Researcher: The target is a helix-turn-helix domain protein from Sphingomonas mucosissima.

Target sequence: MTSDNITEPAQRRYLDEAELAERLGLSVKFLRKQRHLQLPPAYARFGRRIRYPVSEIERFEASALQPLADQSPSARRKDS

Starting minibinder: SRESYTIRMGINYLANRYKEARRRGASEAELAEIRRQIRAYLELLGEEEGGLTEEDIDEIERAIVSA

Computed backbone of the complex, before any changes:
């Protein structure tokens, strides 16, 4: 039998819990707590398995890179 | 901790989603769900770092959604 993998050469559309935990520097237990609380990133269920779409993970990460401090309540208050 | 850092990432992510949803005129139900998620993260942050009262959480949530 051939051992070549000529399909799906590099397309990773999902990560599992362990892969996402490693990517974010978290424990799997913490990811499960987030999922139990229905917190991002979004996930898909395939039977009993949890899979996290890479597009959702990237969206989550991209937002975290944005500066947070430009929207303080006092700085936003303008009357003129 | 890495958990606290990721919680803050999640709060920032949701704050941005809330602003976008308001600009699109999203339903009150969608906005309320985003606020629920922000509050859940603030509660987790209080568990990880300590020192957040319910009054602190209310104030922070209000600041986030009104920004």
């Amino acid at each position: 039998m051939t051992s070549d993998n000529i399909t799906e050469p590099a397309q990773r559309r999902y990560l599992d819990e362990a892969e996402l935990a490693e990517r974010l520097g978290l424990s799997v237990k913490f990811l499960r707590k987030q999922r139990h609380l229905q917190l991002p990133p979004a996930y898909a269920r395939f039977g009993r398995r949890i899979r996290y779409p890479v597009s959702e993970i990237e969206r989550f990460e991209a937002s975290a890179l944005q500066p947070l401090a430009d929207q303080s309540p006092s700085a936003r208050r303008k009357d003129s | 901790s890495r958990e606290s850092y990721t919680i803050r990432m999640g709060i920032n992510y949701l704050a941005n989603r809330y602003k976008e949803a308001r600009r699109r005129g999203a339903s009150e139900a969608e906005l309320a769900e985003i606020r629920r998620q922000i509050r859940a993260y603030l509660e987790l942050l209080g568990e990880e770092e300590g020192g957040l009262t319910e009054e602190d959480i209310d104030e922070i949530e209000r600041a986030i959604v009104s920004a």

Modeller: All structures and outcomes here are computed rather than measured, so real binding may differ.

Researcher: What happens with binder replacements arginine 36 to leucine and tyrosine 41 to phenylalanine?

Modeller: They are predicted to be severely damaging, so the starting design remains our reference, the best so far. Arg36 hydrogen-bonds to the target backbone at Leu37 and Gln38, and Tyr41 to target Gln34 and the Pro40 backbone. Neither new side chain can make those bonds, which may explain why no reliable pose emerges.

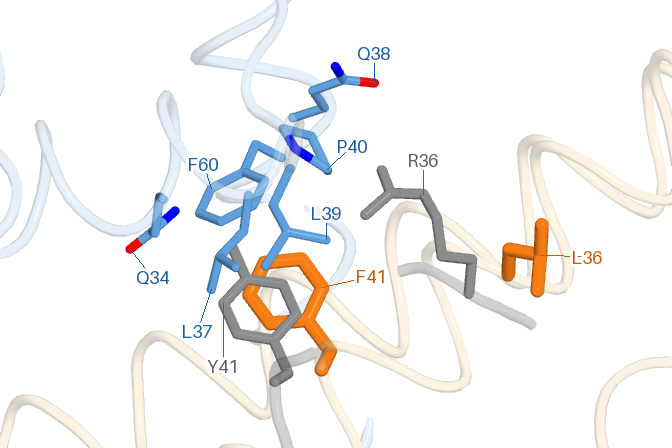
Positions 36 (to leucine) and 41 (to phenylalanine) near target Gln34, Leu37 and Pro40, with old side chains gray, new ones orange and target residues blue. Each close-up shows one of several predicted models, with close polar atoms joined by dashes; the description keeps to bonds found in a majority of the models.

Researcher: And glutamate 3 to arginine with tyrosine 13 to tryptophan?

Modeller: This design underperforms badly in silico and cannot be placed with confidence. In the reference, Glu3 touches target Phe30, while Tyr13 nestles against target Pro40, Arg59, Phe60 and Ser63. Tryptophan may be too bulky there, though its effect is not isolated.

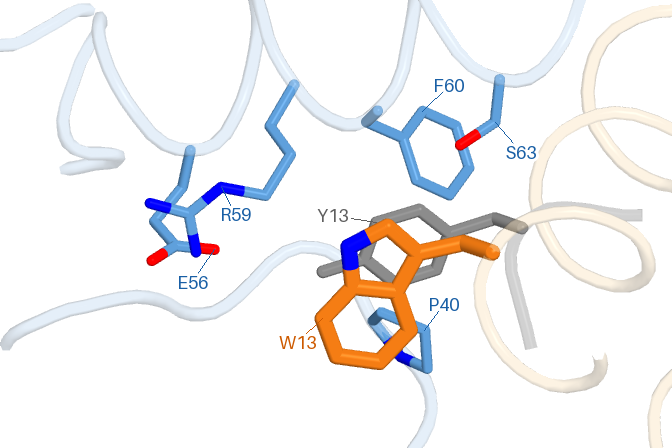
Tyrosine 13 to tryptophan beside target Pro40, Arg59 and Phe60.

Researcher: What about tyrosine 13 to phenylalanine with glutamate 59 to arginine?

Modeller: The pair is predicted to be advantageous and enters the reference. The pose shifts, Phe13 keeps tyrosine's partners, and Glu3 reaches target Leu26. Binder position 59, in helix 3, makes no lasting target contact either way. The ring's site may not need a hydroxyl, but either replacement could be responsible.

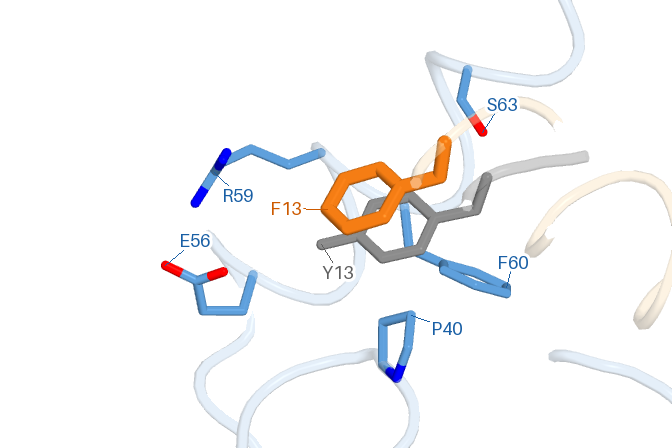
Tyrosine 13 to phenylalanine among target Pro40, Phe60 and Ser63.

Researcher: Serine 1 to threonine and glutamine 37 to glycine?

Modeller: Together they are predicted to destabilize the complex. Position 1 stays off the interface. Gln37 rests against target Leu39, which glycine only grazes, and binder Tyr41 loses its bond to target Gln34. Glycine may also loosen helix 2.

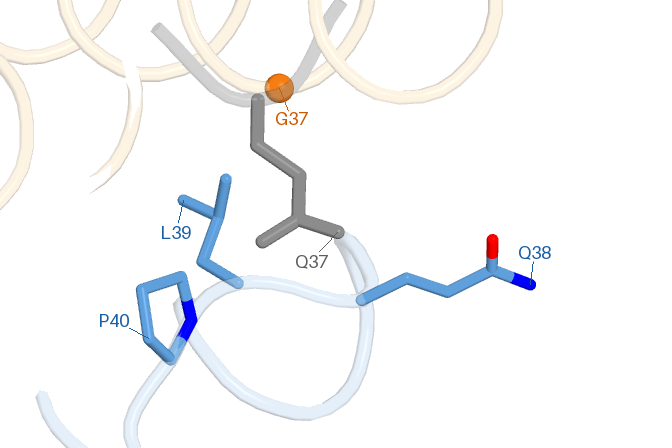
Glutamine 37 to glycine next to target Leu39.

Researcher: How do glutamate 3 to glutamine and methionine 9 to glutamine fare?

Modeller: They underperform the reference in silico. Gln3 keeps the same neighbours. Gln9 retains target Phe60 and Ala64 but loses methionine's contact with Glu61 and backbone hydrogen bond to Ser63. A polar amide may suit this largely hydrophobic patch poorly.

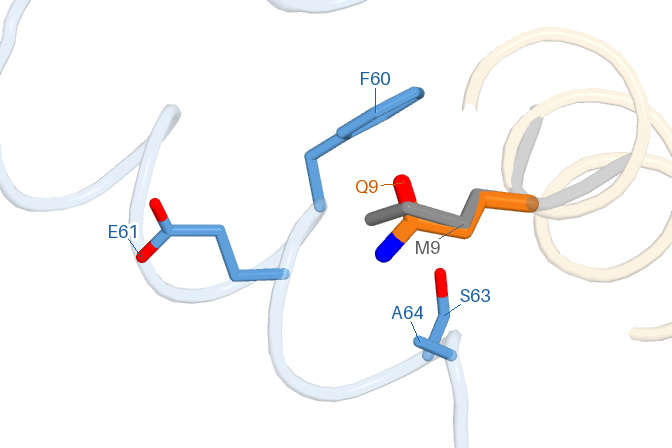
Methionine 9 to glutamine near target Phe60 and Ala64.

Researcher: And glutamate 3 to arginine alone?

Modeller: It is predicted to be damaging. Arg3 still lies against target Leu26 and Phe30, while the pose shifts and binder Thr6 gains a hydrogen bond to the target's Leu24 backbone. These contacts do not explain the decline.

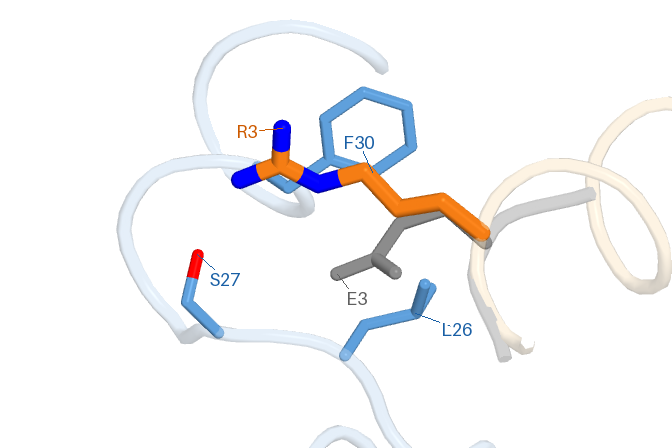
Glutamate 3 to arginine beside target Leu26 and Phe30.

Researcher: What of alanine 40 to valine with leucine 45 to tyrosine?

Modeller: That is predicted to destabilize the complex greatly, leaving no dependable pose. Ala40 sits against target Leu39, whereas Leu45 has no regular target partner. Branched valine might crowd the interface, or tyrosine might disturb the binder's fold.

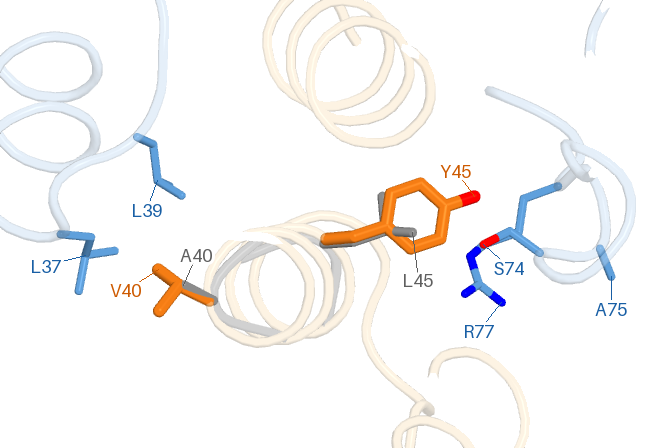
Alanine 40 to valine and leucine 45 to tyrosine, overlaid on the reference pose, with target Leu37 and Leu39.

Researcher: Arginine 2 to lysine with isoleucine 7 to valine?

Modeller: In silico, this design underperforms. Position 2 still touches target Gly25, and position 7 target Phe30, but binder Tyr41 loses its bond to target Gln34. The smaller side chains may seat the binder a little differently.

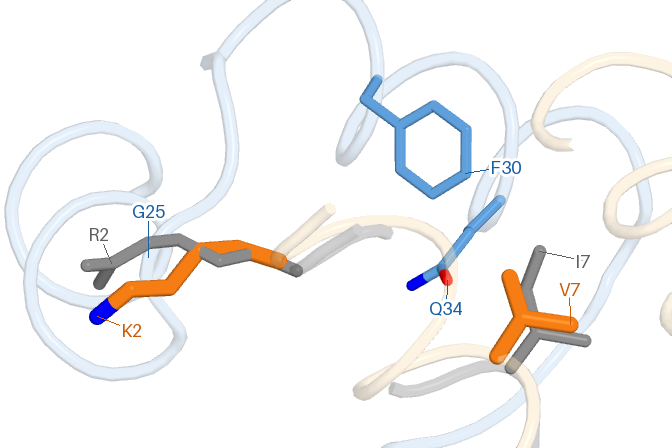
Arginine 2 to lysine and isoleucine 7 to valine near target Gly25 and Phe30.

Researcher: What does threonine 6 to valine do?

Modeller: It is predicted to stabilize the complex, and joins the reference. Both residues contact target Leu26 and Phe60, but valine has a methyl in place of the hydroxyl, probably a better match for these nonpolar neighbours. Elsewhere, binder Asn16 gains a hydrogen bond to target Ser63, and Glu3 leaves target Leu26.

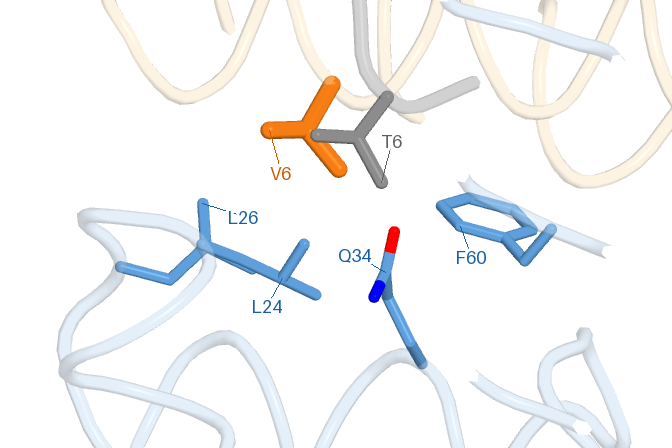
Threonine 6 to valine beside target Leu26 and Phe60.

Researcher: Serine 4 to tyrosine with asparagine 12 to tyrosine?

Modeller: The combination is predicted to be damaging. Ser4 only brushes target Asp79, and Tyr4 has no steady partner. Tyr12 trades asparagine's hydrogen bond to the target backbone at Ser63 for one at Pro67, and adds contact with Leu68. Binder Asn16 also loses target Ser63, so the new contacts may not repay the losses.

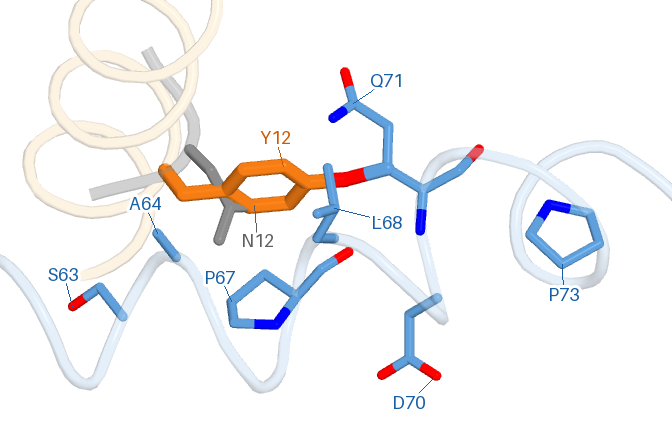
Asparagine 12 to tyrosine near target Ser63, Pro67 and Leu68.

Researcher: How about glutamate 3 to aspartate and phenylalanine 13 to methionine?

Modeller: They underperform by a wide margin in silico. Position 3 moves from target Phe30 to Leu26. Met13 keeps target Pro40, Arg59 and Phe60, but both it and binder Asn16 lose target Ser63. A flexible chain may fill this site less well than a flat ring.

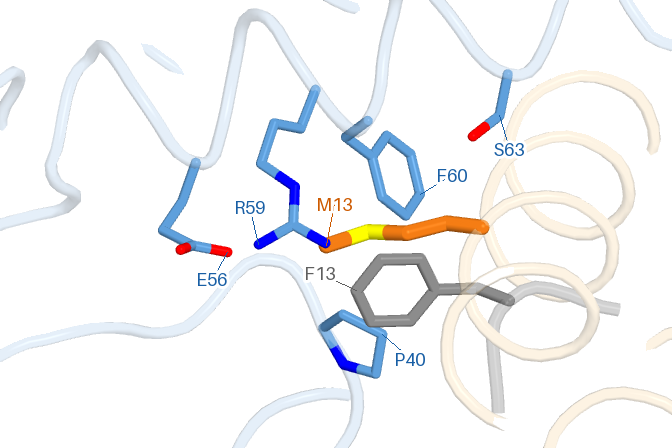
Phenylalanine 13 to methionine among target Pro40, Arg59 and Phe60.

Researcher: Asparagine 16 to histidine with glutamate 33 to asparagine?

Modeller: These are predicted to be tolerated, with no clear gain, so the reference stands. His16 hydrogen-bonds to target Gln66 instead of Ser63, while binder Met9 gains a backbone bond to Ser63, perhaps an even exchange. Position 33 stays off the interface.

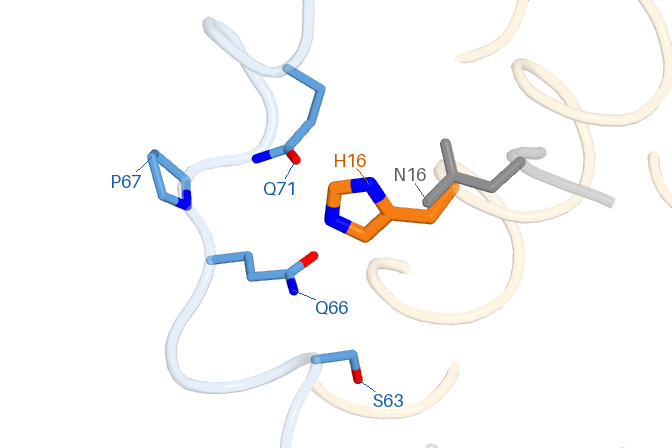
Asparagine 16 to histidine near target Ser63 and Gln66.

Researcher: And isoleucine 60 to methionine?

Modeller: It is predicted to be neutral and is not kept. Neither residue at this helix 3 position engages the target consistently. Binder Asn16 loses its bond to target Ser63, suggesting that this bond matters little by itself.

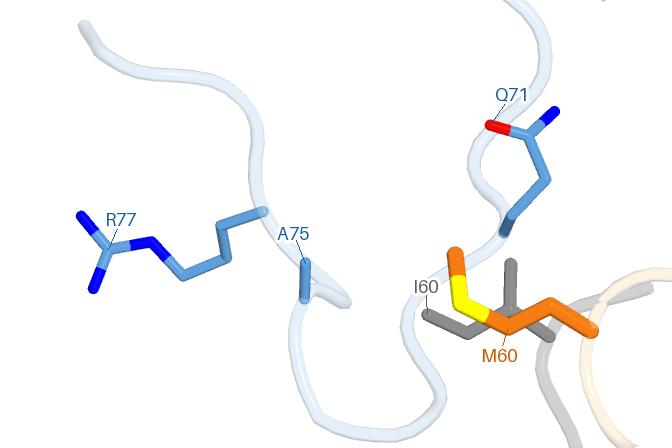
Isoleucine 60 to methionine with target Gln71, Ala75 and Arg77.

Researcher: What about asparagine 12 to glutamine with phenylalanine 13 to methionine?

Modeller: The pair is predicted to destabilize the complex strongly. Gln12 touches target Leu68, giving up asparagine's Pro67 contact and bond to the Ser63 backbone. Binder Met13 and Asn16 also lose target Ser63. Both Met13 designs suggest that the ring matters, although neither isolates it.

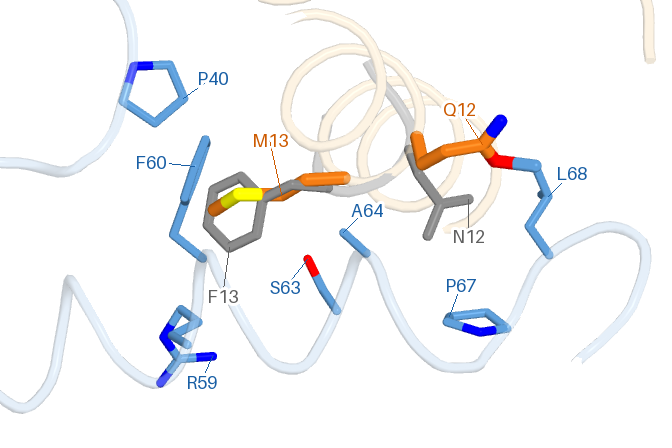
Asparagine 12 to glutamine and phenylalanine 13 to methionine near target Phe60, Ser63 and Leu68.

Researcher: Glutamate 3 to arginine with methionine 9 to isoleucine?

Modeller: This design outperforms in silico and becomes the reference. Arg3 stays on target Phe30. Ile9 keeps target Phe60 and Ala64 and exchanges Leu65 for Ser63. As the pose shifts, binder Phe13 and Asn16 leave target Ser63, and Asn16 bonds to target Gln66. Since Arg3 alone underperforms against an earlier reference, compact, hydrophobic isoleucine may be what helps, but the background differs and the two could act together.

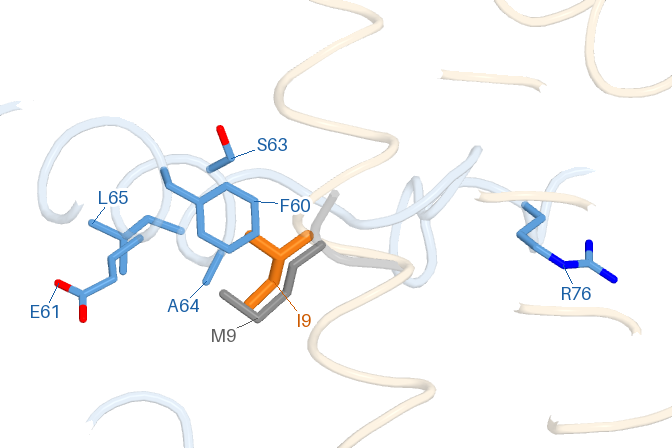
Methionine 9 to isoleucine beside target Phe60, Ser63 and Ala64.

Researcher: Arginine 2 to tyrosine with isoleucine 9 to alanine?

Modeller: They are predicted to be highly damaging, with no trustworthy pose. Arg2 hydrogen-bonds to the target's Gly25 backbone, and Ile9 covers target Phe60, Ser63 and Ala64. Losing either the guanidinium group or the hydrophobic bulk could account for it.

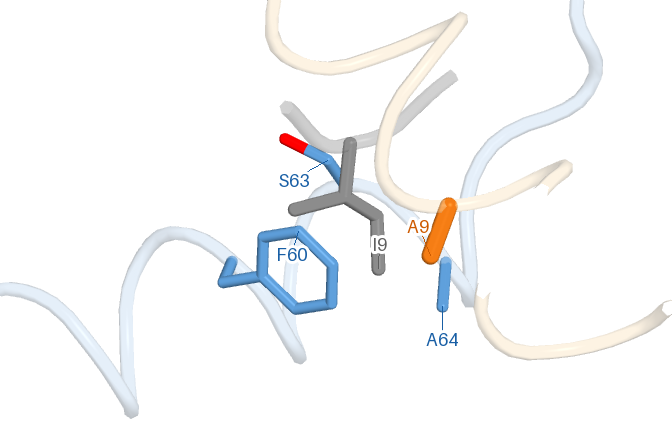
Isoleucine 9 to alanine near target Phe60 and Ala64.

Researcher: How does tyrosine 41 to lysine fare?

Modeller: It underperforms drastically in silico, and the binder's placement becomes uncertain. Tyr41 lays its ring against target Leu39 and Pro40 while hydrogen-bonding to Gln34 and the Pro40 backbone. Flexible, charged lysine probably cannot do both jobs.

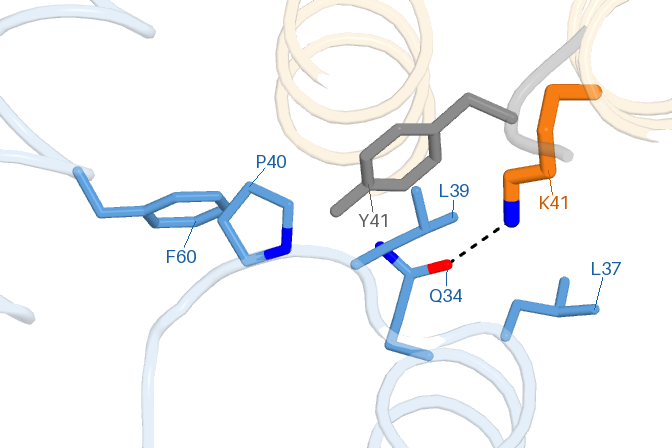
Tyrosine 41 to lysine among target Gln34, Leu39 and Pro40.

Researcher: And arginine 62 to glutamate?

Modeller: The charge reversal is predicted to be tolerated, leaving the reference unchanged. This helix 3 position has no persistent target contact before or after. Binder Arg2 adds a hydrogen bond to the target's Leu24 backbone, without evident benefit.

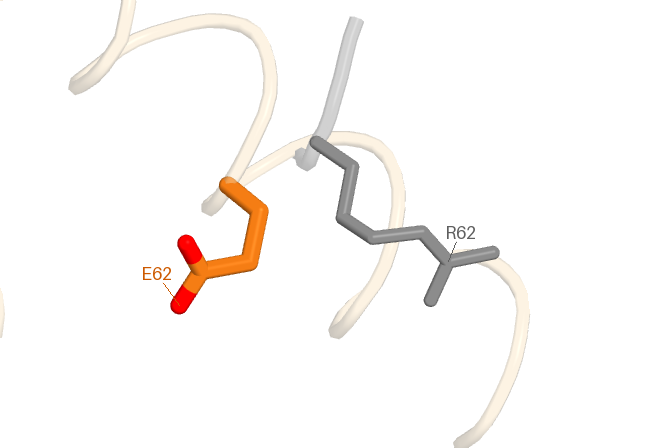
Arginine 62 to glutamate, with no target residue near enough to draw.

Researcher: Which design is best overall?

Modeller: The one carrying Arg3, Val6, Ile9, Phe13 and Arg59. It far outperforms the start in silico, with a confidently predicted interface.

Its sequence: SRRSYVIRIGINFLANRYKEARRRGASEAELAEIRRQIRAYLELLGEEEGGLTEEDIDRIERAIVSA

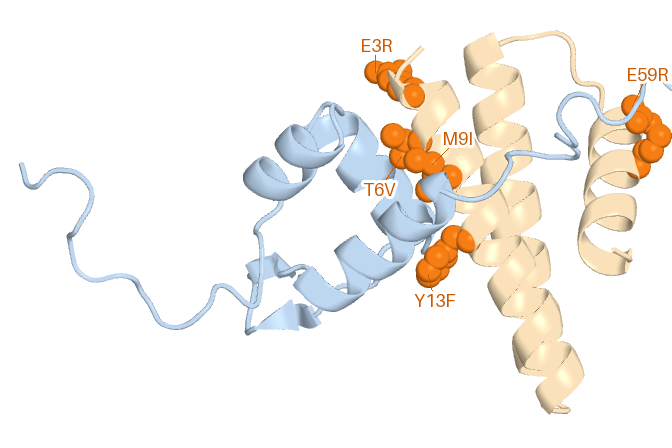
The final complex, target pale blue and binder pale orange, with side chains changed from the start as orange spheres.

Researcher: What does this target want from a binder?

Modeller: On helix 1, the predictions favor nonpolar side chains around target Phe60: Val6, Ile9 and a phenyl ring at 13, with Ile7 against target Phe30. Polar residues flank them, Arg2 bonding to the target's Gly25 backbone and Asn16 to its Gln66. On helix 2, they favor Tyr41 for both packing and hydrogen bonding, with Gln37 and small Ala40 against target Leu39. Binder Leu44 also meets target Lys33 and Leu37, and binder Glu47 forms a salt bridge with that lysine, though neither position is varied. Helix 3 appears more permissive.

The predictions disfavor lysine at 41. From paired replacements, and so less certainly, they also argue against glutamine or alanine at 9, larger residues at 12, tryptophan or methionine at 13, glycine at 37, valine at 40 and phenylalanine at 41.